# Polar and Nonpolar Contacts on a Charged Helix: An Antibody Against a Toprim Domain

## The site and the opening contacts

How does an antibody grip a surface where charged side chains surround a few greasy ones? The target, a Toprim domain-containing protein from *Candidatus Bathyarchaeota archaeon*, poses that problem. Its site joins a loop (Lys5, Trp6, Asn7) to a helix carrying Phe8, Glu9, Arg10, Glu12 and Arg19, with Phe134 and Ile136 alongside. A binder must cover the nonpolar patches while answering the charges.

All structures and outcomes here are computed; no laboratory measurement stands behind any of them.

Target sequence: MTSLKWNFERVEVLTSILRELYEVCENGVCIVEGKRDEYALRKLGFKGRIVALKKLNRSLDSIVENLSSEERIIILTDFDDEGEELAARLYKAFKSRKVEIDLEVRRKLSSLLKGEIKGLEELEPLIYRISQQFKISPLFNGGYY

Starting antibody, VH and VL: VH: EVQLVESGGGLVQPGGSLRLSCAASGFSLDDHSVHWVRQAPGKGLEWVGLINQSLGKAIYDPKFQDRATISADNSKNTAYLQMNSLRAEDTAVYYCARLGVISKSYWGQGTLVTVSS VL: DIQMTQSPSSLSASVGDRVTITCRASRDIYGYLNWYQQKPGKAPKVLIYYANRLAEGVPSRFSGSGSGTDYTLTISSLQPEDFATYYCLQGSMSEFTFGQGTKVEIK

The predicted pose of the binder on its target:
């Protein structure tokens, strides 16, 4: 495994985004593409509510209807073109509802990580590589489980 | 608006110590490293080190490692530089800065430390 | 530790001249390089970050290029306000290193 071509500033930015993610998802629901994304967030110590879309079966409208009573929805689909398109579809479907939509954390993650990883399922392995290269460990645990 | 303000400069004697402060506003020390950079009169810029609170790291240029300590107090959003065993060549303007490399940089205006008997 | 060699140490140029300044790193720095301008009595000001990104408010006559170990700052048409000292800074890992500076003087 080759070393990352990252400096401290990129690690610092990722840490800030992850802290923001934990904060926003304490009061809302995270939507991810699949179970592997959910598993990755759980391994990173995320305790909030997660809905994994799995596959966009004919229940997308049902999922949106079910979540329209939530205070906040955080969309965290993959960073590739398909994930970007899915994020736009979810945003459009929620936009006419009385729920707050957060695309900002996804946008920040995508901006930092596109080209490095394709989505959340790869985030935990990336954080492990970072912790090895820069000798940092608290990012995994938040200190409490 | 991002601002950094250094203080604590002045005249010190050889063998003495300095303790400089860097009051940050417009951002949190939890989110960004703060760097110390110095410039002796008529000379170039010299990186002293940094503090990164979120990563729990203070990192120094090796030439300062034995006598410099960089710390921070998050409740005051303030970083500090302590240097001991001062010599005449430590006479410089000391800057604190956010030295972004994938983002822009911000500099304080500097504080002069003069080491003289 | 990464050593930065900046050249030239000084140069004389006329208004309108094209000016180039180089920095060479002792190892690959992956584009983690900034260029700063400093005028006497003032704090440095960032011109270019991440090798080739123009900082907001900086005139387009300034540009950065390079990769690996070799980086260049170019001023396409020198203006009176560009007479200053220029520094590169590498920040590729956890340690940061300035070049020794280039003083640009009027001919």
């Amino acid at each position: 495994m080759t070393s990352l071509k990252w400096n401290f500033e990129r690690v610092e930015v990722l840490t800030s985004i992850l802290r923001e993610l934990y904060e926003v998802c304490e009061n809302g629901v995270c939507i991810v593409e699949g179970k592997r994304d959910e598993y990755a967030l759980r391994k990173l110590g995320f305790k909030g509510r997660i809905v994994a879309l799995k596959k966009l079966n004919r229940s997308l409208d049902s999922i949106v209807e079910n979540l329209s009573s939530e205070e906040r929805i955080i969309i965290l689909t993959d960073f590739d073109d398909e994930g970007e398109e899915l994020a736009a579809r979810l945003y459009k479907a929620f936009k006419s509802r009385k729920v707050e939509i957060d695309l900002e954390v996804r946008r920040k993650l995508s901006s930092l990580l596109k080209g490095e990883i394709k989505g959340l399922e790869e985030l935990e392995p990336l954080i492990y590589r970072i912790s090895q290269q820069f000798k940092i460990s608290p990012l995994f645990n938040g200190g409490y489980y | 608006e991002v601002q950094l303000v250094e203080s604590g400069g002045g005249l010190v004697q050889p063998g003495g110590s300095l303790r400089l402060s860097c009051a940050a506003s417009g951002f949190s020390l939890d989110d960004h490293s703060v760097h110390w950079v110095r410039q002796a009169p008529g000379k170039g810029l010299e990186w002293v080190g940094l503090i990164n609170q979120s990563l729990g790291k203070a990192i120094y240029d090796p030439k300062f490692q034995d006598r410099a300590t960089i710390s921070a107090d998050n409740s005051k959003n303030t970083a500090y530089l302590q240097m001991n065993s001062l010599r005449a060549e430590d006479t410089a303007v000391y800057y604190c800065a956010r030295l972004g490399v994938i983002s822009k940089s911000y500099w304080g205006q500097g504080t002069l430390v003069t080491v003289s008997s | 530790d990464i050593q930065m060699t900046q050249s030239p140490s000084s140069l004389s140029a006329s208004v309108g001249d094209r000016v180039t300044i180089t920095c060479r790193a002792s190892r690959d720095i992956y584009g983690y390089l900034n260029w700063y301008q400093q005028k006497p009595g003032k704090a440095p000001k960032v011109l270019i970050y991440y090798a080739n990104r123009l900082a907001e408010g900086v005139p387009s006559r300034f540009s950065g290029s390079g990769s690996g170990t070799d980086y260049t700052l170019t001023i396409s048409s020198l203006q009176p306000e560009d007479f200053a000292t220029y520094y590169c800074l590498q920040g590729s890992m956890s340690e940061f290193t300035f070049g020794q500076g280039t003083k640009v003087e009027i001919k």

Numbering runs sequentially along each chain. At the start, VH centers on the helix: Asp31 forms a salt bridge with target Arg19, Asn52 hydrogen-bonds to Glu12, and CDR-H3 lies along Glu9. In VL, Tyr30 and Tyr32 cover Lys5.

## The heavy-chain loops over Glu9, Glu12 and Arg19

Trial 1 combines three VH mutations, D31T, N52S and V101T. The predicted effect is positive, and all three enter the running best. Thr31 gives up the salt bridge with target Arg19 and only grazes Ser16. Ser52 keeps the hydrogen bond to Glu12 and also packs on Phe8. Thr101 retains its backbone hydrogen bond to Glu9 and adds side-chain hydrogen bonds to Asn7 and Glu9. A likely reason is that threonine's hydroxyl offers polarity that valine lacks, though the trial cannot divide the credit.

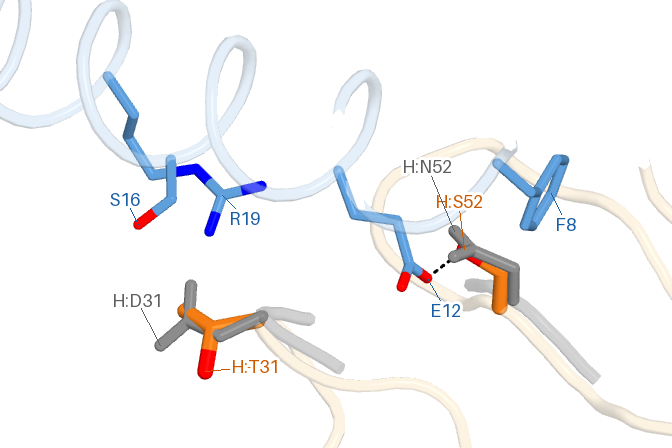
VH mutations N52S and D31T, with the old side chains in gray, the new ones in orange and target residues Phe8, Glu12, Ser16 and Arg19 in blue. These views use one predicted model apiece and draw its polar contacts as dashes; the text counts only contacts that most of the models share.

Trial 2 tests VH H32N and T101R. Together they are expected to reduce affinity greatly, so the running best stands. The model finds no dependable placement for this variant, leaving no new contacts to interpret. Before the change, His32 lightly touches target Glu12, while Thr101 hydrogen-bonds to Asn7 and Glu9. Arginine's bulk may not fit where threonine does, even with acidic Glu9 nearby.

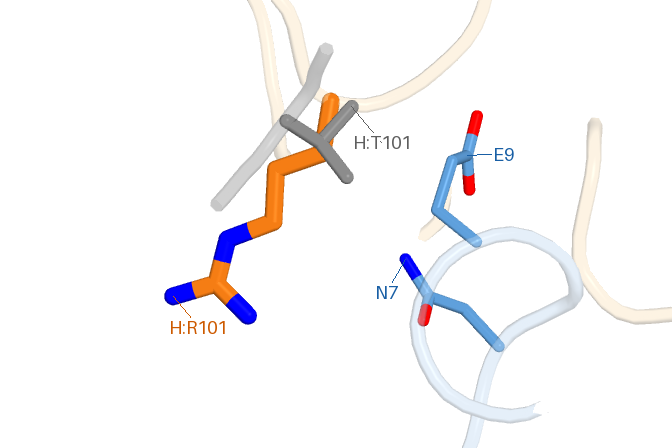
VH mutation T101R beside target residues Asn7 and Glu9.

Trial 3 brings VH T31S, G100F and T101I. The predicted effect is strongly negative, and none is kept. Ile101 preserves the backbone hydrogen bond to target Glu9 and packs on that residue, but loses the side-chain hydrogen bonds to Asn7 and Glu9. Phe100 also packs on Glu9, while neighboring Ile102 loses its contacts with Glu9 and Arg10. Ser31 makes no lasting contact. The loss of polarity at 101 is one plausible cause; the added bulk at 100 cannot be separated from it.

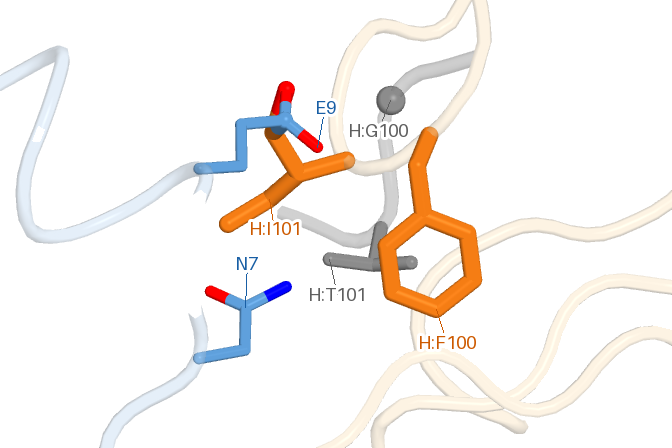
VH mutations T101I and G100F near target residues Asn7 and Glu9.

## The light chain beside Lys5 and Phe8

Trial 4 joins VH L50I to VL Y30R and S94G. This set is expected to reduce affinity, and the running best is unchanged. Ile50 still packs on target Phe8. Arg30 exchanges packing on Lys5 for side-chain hydrogen bonds to the backbone of Leu4 and Trp6. Elsewhere in VL, Tyr32 loses its packing on Arg10 and Met93 its backbone hydrogen bond with Phe8. Placing a positive arginine near positive Lys5 may be unfavorable, but the other mutations could share the blame.

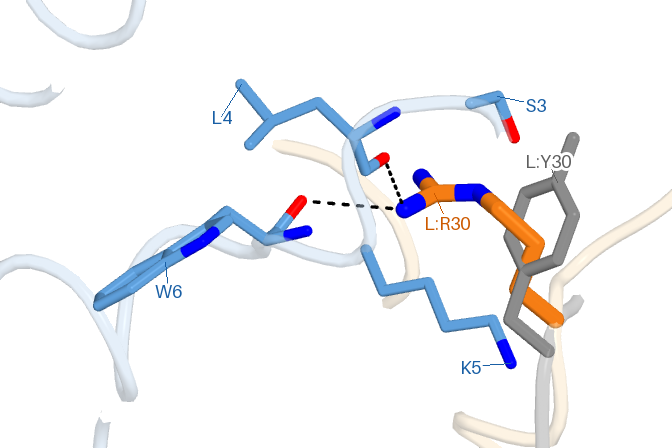
VL mutation Y30R among target residues Ser3, Leu4, Lys5 and Trp6.

Trial 5 pairs VH S33D with VL Y32W. The predicted effect is strongly negative, so both are dropped. Again the variant has no reliable modelled placement. In the running best, Ser33 hydrogen-bonds to target Glu12, and Tyr32 bonds to the backbone of Lys5 while packing on Trp6, Asn7 and Arg10. Aspartate would set a negative charge facing Glu12, a probable source of repulsion; the share due to tryptophan is unknown.

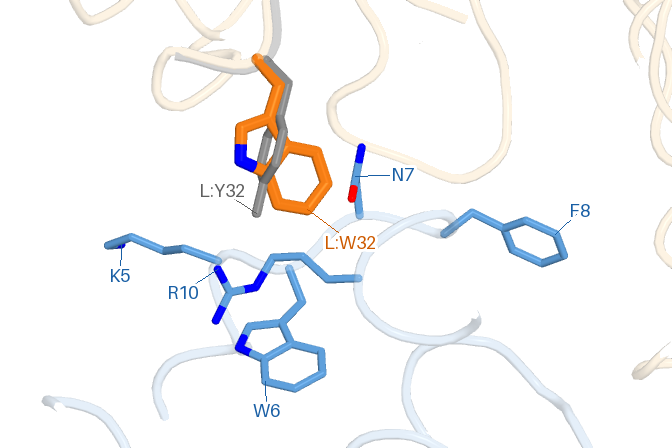
VL mutation Y32W, laid onto the earlier design's pose, with target residues Lys5, Trp6, Asn7, Phe8 and Arg10.

## Lys57, the helix and the Phe134–Ile136 loop

Trial 6 makes two VH mutations, K57R and S103D. They are expected to reduce affinity, and neither is carried forward. Lys57 packs on target Phe8 and Ile136 and hydrogen-bonds to the backbone of Phe134 and Lys135; Arg57 keeps only the bond to Phe134. Asp103 loses serine's hydrogen bond to Glu9. Repulsion between the two acids probably contributes.

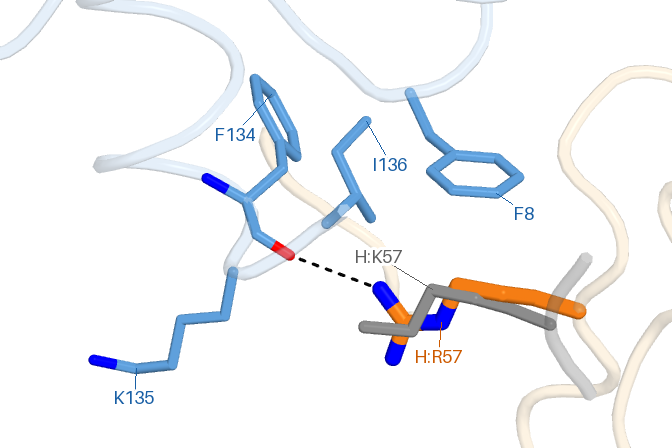
VH mutation K57R with target residues Phe8, Phe134, Lys135 and Ile136.

Trial 7 introduces VH D30N, S52N and T101V. The predicted effect is negative, and the running best stays. Asn30 loses the backbone hydrogen bond to target Arg19. Asn52 keeps its bond to Glu12 and its packing on Phe8, even adding packing on Glu12. Val101 retains the backbone bond to Glu9 but not the side-chain bonds to Asn7 and Glu9. Valine's missing hydroxyl may explain part of the decline.

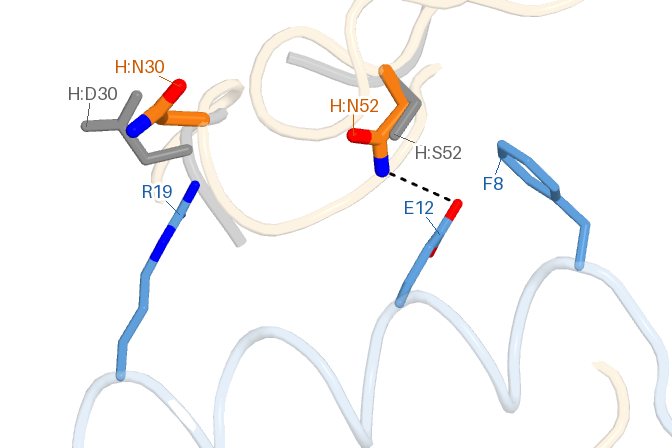
VH mutations S52N and D30N with target residues Phe8, Glu12 and Arg19.

Trial 8 places isoleucine at two VH positions through S33I and K57I. Affinity is expected to fall, so both are set aside. Ile33 packs on target Phe8 and Glu12 but loses serine's hydrogen bond to Glu12. Ile57 still packs on Phe8, yet gives up Ile136 and the bonds to the backbone of Phe134 and Lys135. New polar contacts appear nearby, including a salt bridge from Asp30 to Arg19. They evidently do not compensate in the model, perhaps because isoleucine's side chain cannot hydrogen-bond.

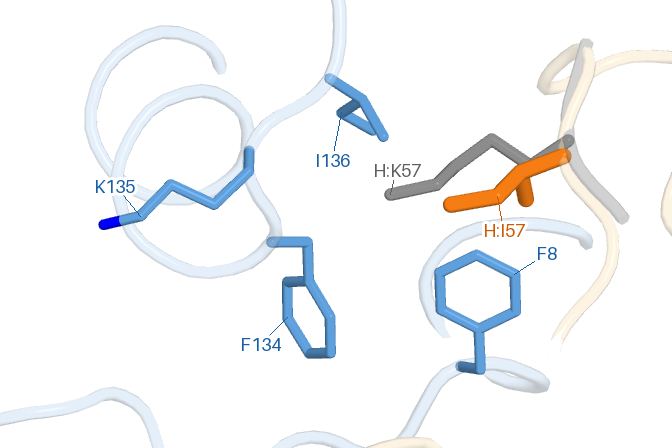
VH mutation K57I with target residues Phe8, Phe134, Lys135 and Ile136.

## CDR-H3 along Glu9

Trial 9 tests VH D30E and G100P. The predicted effect is strongly negative, and the running best remains. Glu30 loses the backbone hydrogen bond to target Arg19. Pro100 touches Glu9 as lightly as glycine did, but its neighbors suffer: Ile102 no longer packs on Arg10, and Ser103 loses its hydrogen bond to Glu9. Glycine has no side chain, so added bulk at 100 may disturb the loop.

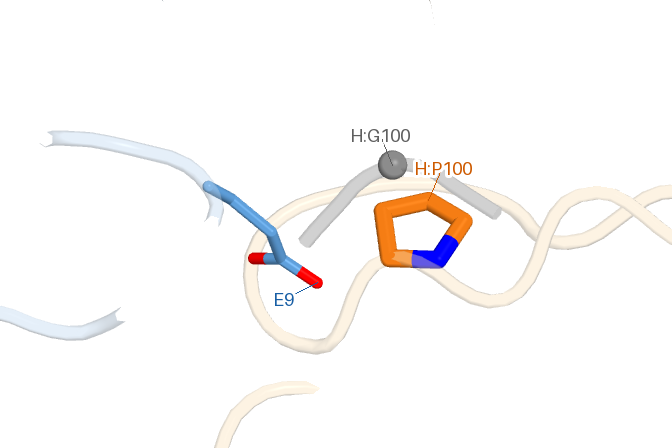
VH mutation G100P beside target residue Glu9.

Trial 10 combines VH S54T and S103P. They are expected to reduce affinity greatly, and neither is adopted. Thr54 actually gains packing on target Glu12 and Thr15 and a backbone hydrogen bond to Arg19. Pro103, however, loses serine's bond to Glu9; Thr101 loses its bond to Asn7, and Ile102 its backbone bond to Glu9. Proline's side chain has no polar group to replace serine's hydroxyl, a likely part of the cost.

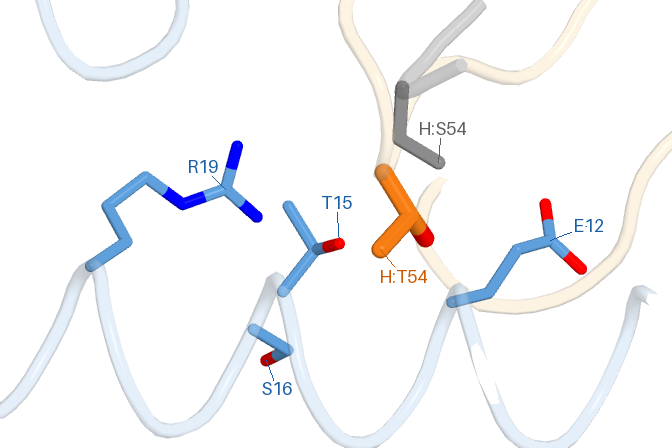
VH mutation S54T with target residues Glu12, Thr15, Ser16 and Arg19.

## CDR-H2 across Glu12 to Arg19

Trial 11 makes VH mutations S54L and G56R. The predicted effect is positive, and both join the running best. Ser54 merely brushes target Glu12, Thr15 and Arg19, whereas Leu54 packs on all three and on Ser16. Arg56, like glycine before it, makes no steady contact. Leucine's larger nonpolar side chain probably helps by covering more of the helix, although the pair was not tested separately.

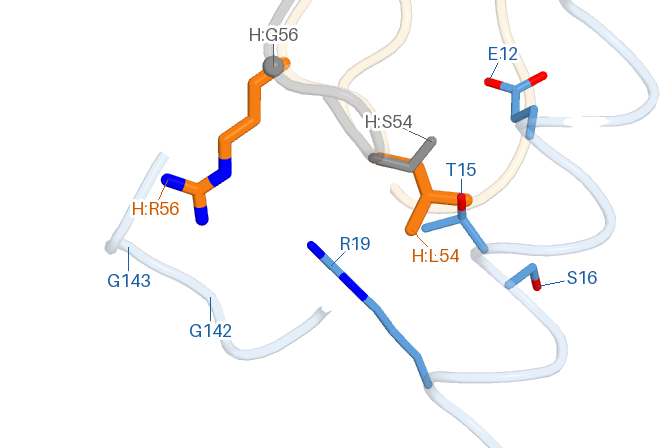
VH mutations S54L and G56R with target residues Glu12, Thr15, Ser16, Arg19, Gly142 and Gly143.

Trial 12 applies VH L54S and I102S, leaving Arg56 in place. The predicted effect is strongly negative, so Leu54 and Ile102 stay. Ser54 replaces leucine's broad packing with a backbone hydrogen bond to target Arg19. Ser102 bonds to Asn7 but loses its predecessor's packing on Glu9 and Arg10 and backbone bond to Glu9. Several new VL contacts do not rescue the prediction. Two small polar side chains probably cover too little surface.

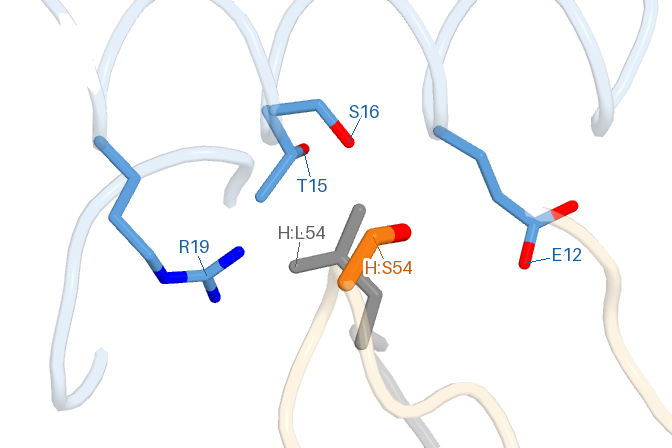
VH mutation L54S with target residues Glu12, Thr15, Ser16 and Arg19.

## The light-chain edge and neighboring CDR-H2

Trial 13 gathers VH D30N with VL Y30N and F96Y. Predicted affinity is essentially unchanged, and the running best is retained. VL Asn30 still packs on target Lys5, as tyrosine did. VH Asn30 and VL Tyr96 add only faint contacts. The likely reading is that little is lost because the key contact at VL position 30 survives.

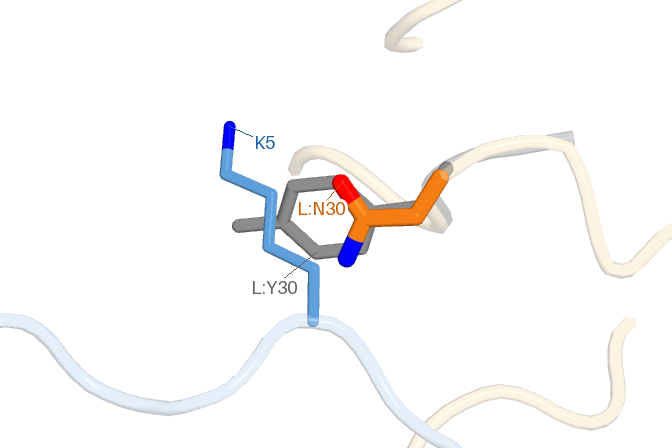
VL mutation Y30N beside target residue Lys5.

Trial 14 combines VH L55I with VL Y30R and Y32F. The set is expected to reduce affinity greatly and is rejected. Ile55 keeps target Phe8 and Ile136 but loses Val11, Glu12 and Thr15. Arg30 again trades Lys5 for the backbone of Leu4 and Trp6. Phe32 still packs on the loop, but loses tyrosine's hydrogen bonds to the Lys5 backbone and to Arg10. The missing hydroxyl is one plausible cause among three changes.

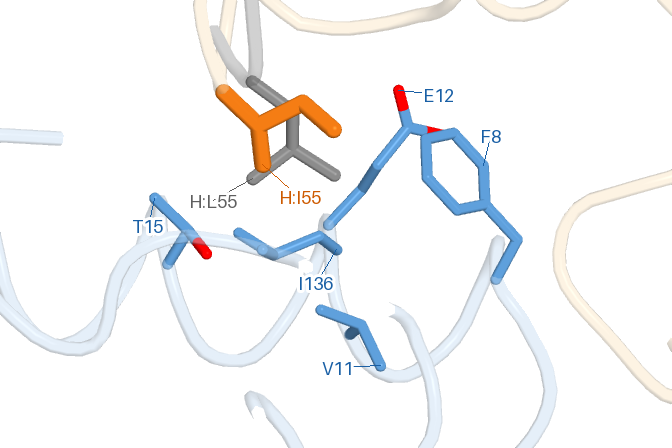
VH mutation L55I with target residues Phe8, Val11, Glu12, Thr15 and Ile136.

Trial 15 pairs VH H32N with VL Y32K. The predicted effect is negative, and neither mutation is kept. VH Asn32 touches target Glu12 as faintly as histidine does. VL Lys32 packs only on Asn7, losing Lys5 and the hydrogen bond to Arg10; nearby VL Tyr50 loses its own bond to Arg10. Lysine's positive charge is probably unwelcome beside Lys5 and Arg10.

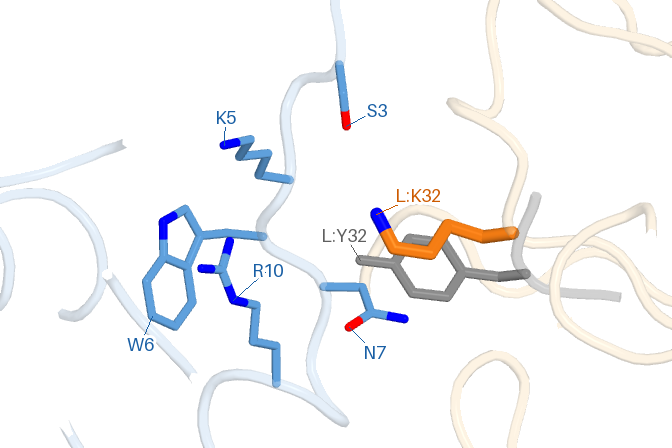
VL mutation Y32K with target residues Ser3, Lys5, Trp6, Asn7 and Arg10.

Trial 16 tests VL Y30N and S94F. No clear change in affinity is predicted, so the running best stands. Asn30 again packs on target Lys5. Phe94 turns a light touch into packing on Phe8, Phe134 and Ile136, but VL Tyr32 and Tyr50 lose their hydrogen bonds to Arg10. Added nonpolar contact and lost polar contact may roughly cancel.

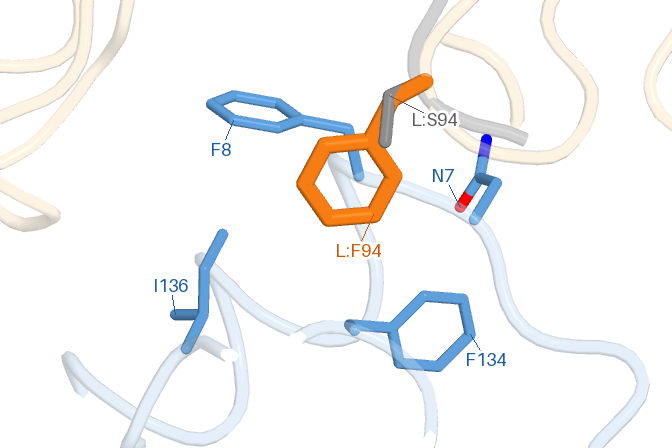
VL mutation S94F with target residues Asn7, Phe8, Phe134 and Ile136.

## The complete interface

The overall best is the design from trial 11, carrying VH D31T, N52S, S54L, G56R and V101T. It is predicted to bind better than the start.

Final antibody, VH and VL: VH: EVQLVESGGGLVQPGGSLRLSCAASGFSLDTHSVHWVRQAPGKGLEWVGLISQLLRKAIYDPKFQDRATISADNSKNTAYLQMNSLRAEDTAVYYCARLGTISKSYWGQGTLVTVSS VL: DIQMTQSPSSLSASVGDRVTITCRASRDIYGYLNWYQQKPGKAPKVLIYYANRLAEGVPSRFSGSGSGTDYTLTISSLQPEDFATYYCLQGSMSEFTFGQGTKVEIK

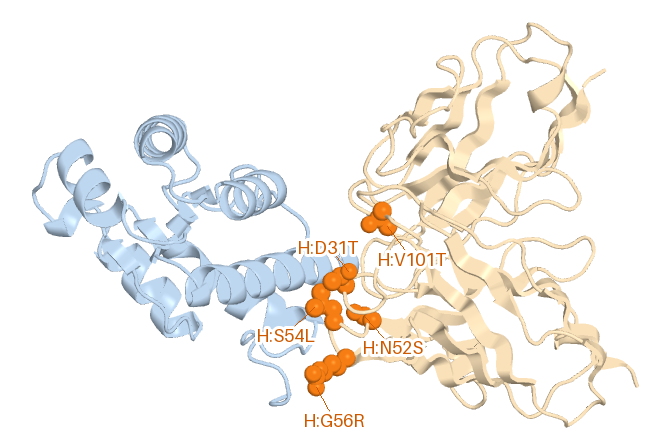
The whole final complex, with the target in pale blue, the binder in pale orange and the side chains that differ from the start as orange spheres.

## What this target wants from a binder

The predictions favor a VH that combines nonpolar cover with small polar groups. Leucines at 54 and 55 span the helix from Phe8 to Arg19, and Ile102 packs on Glu9 and Arg10. Serines at 33 and 52 answer Glu12; Thr101 and Ser103 answer Glu9. Lys57 serves Phe8 and Ile136, and neither arginine nor isoleucine replaces it well in the combinations tried.

In VL, Tyr32 suits the loop and Arg10 by joining an aromatic ring to a hydroxyl; every set that replaces it is predicted to be worse. Position 30 tolerates asparagine, while both sets with arginine there decline. Phenylalanine at 94 brings no clear gain.

The predictions advise against acids facing Glu9 or Glu12, extra positive charge near Lys5, and side chains added at VH Gly100. Most of these mutations were tested in company, so each lesson is a well-supported suspicion rather than an isolated effect.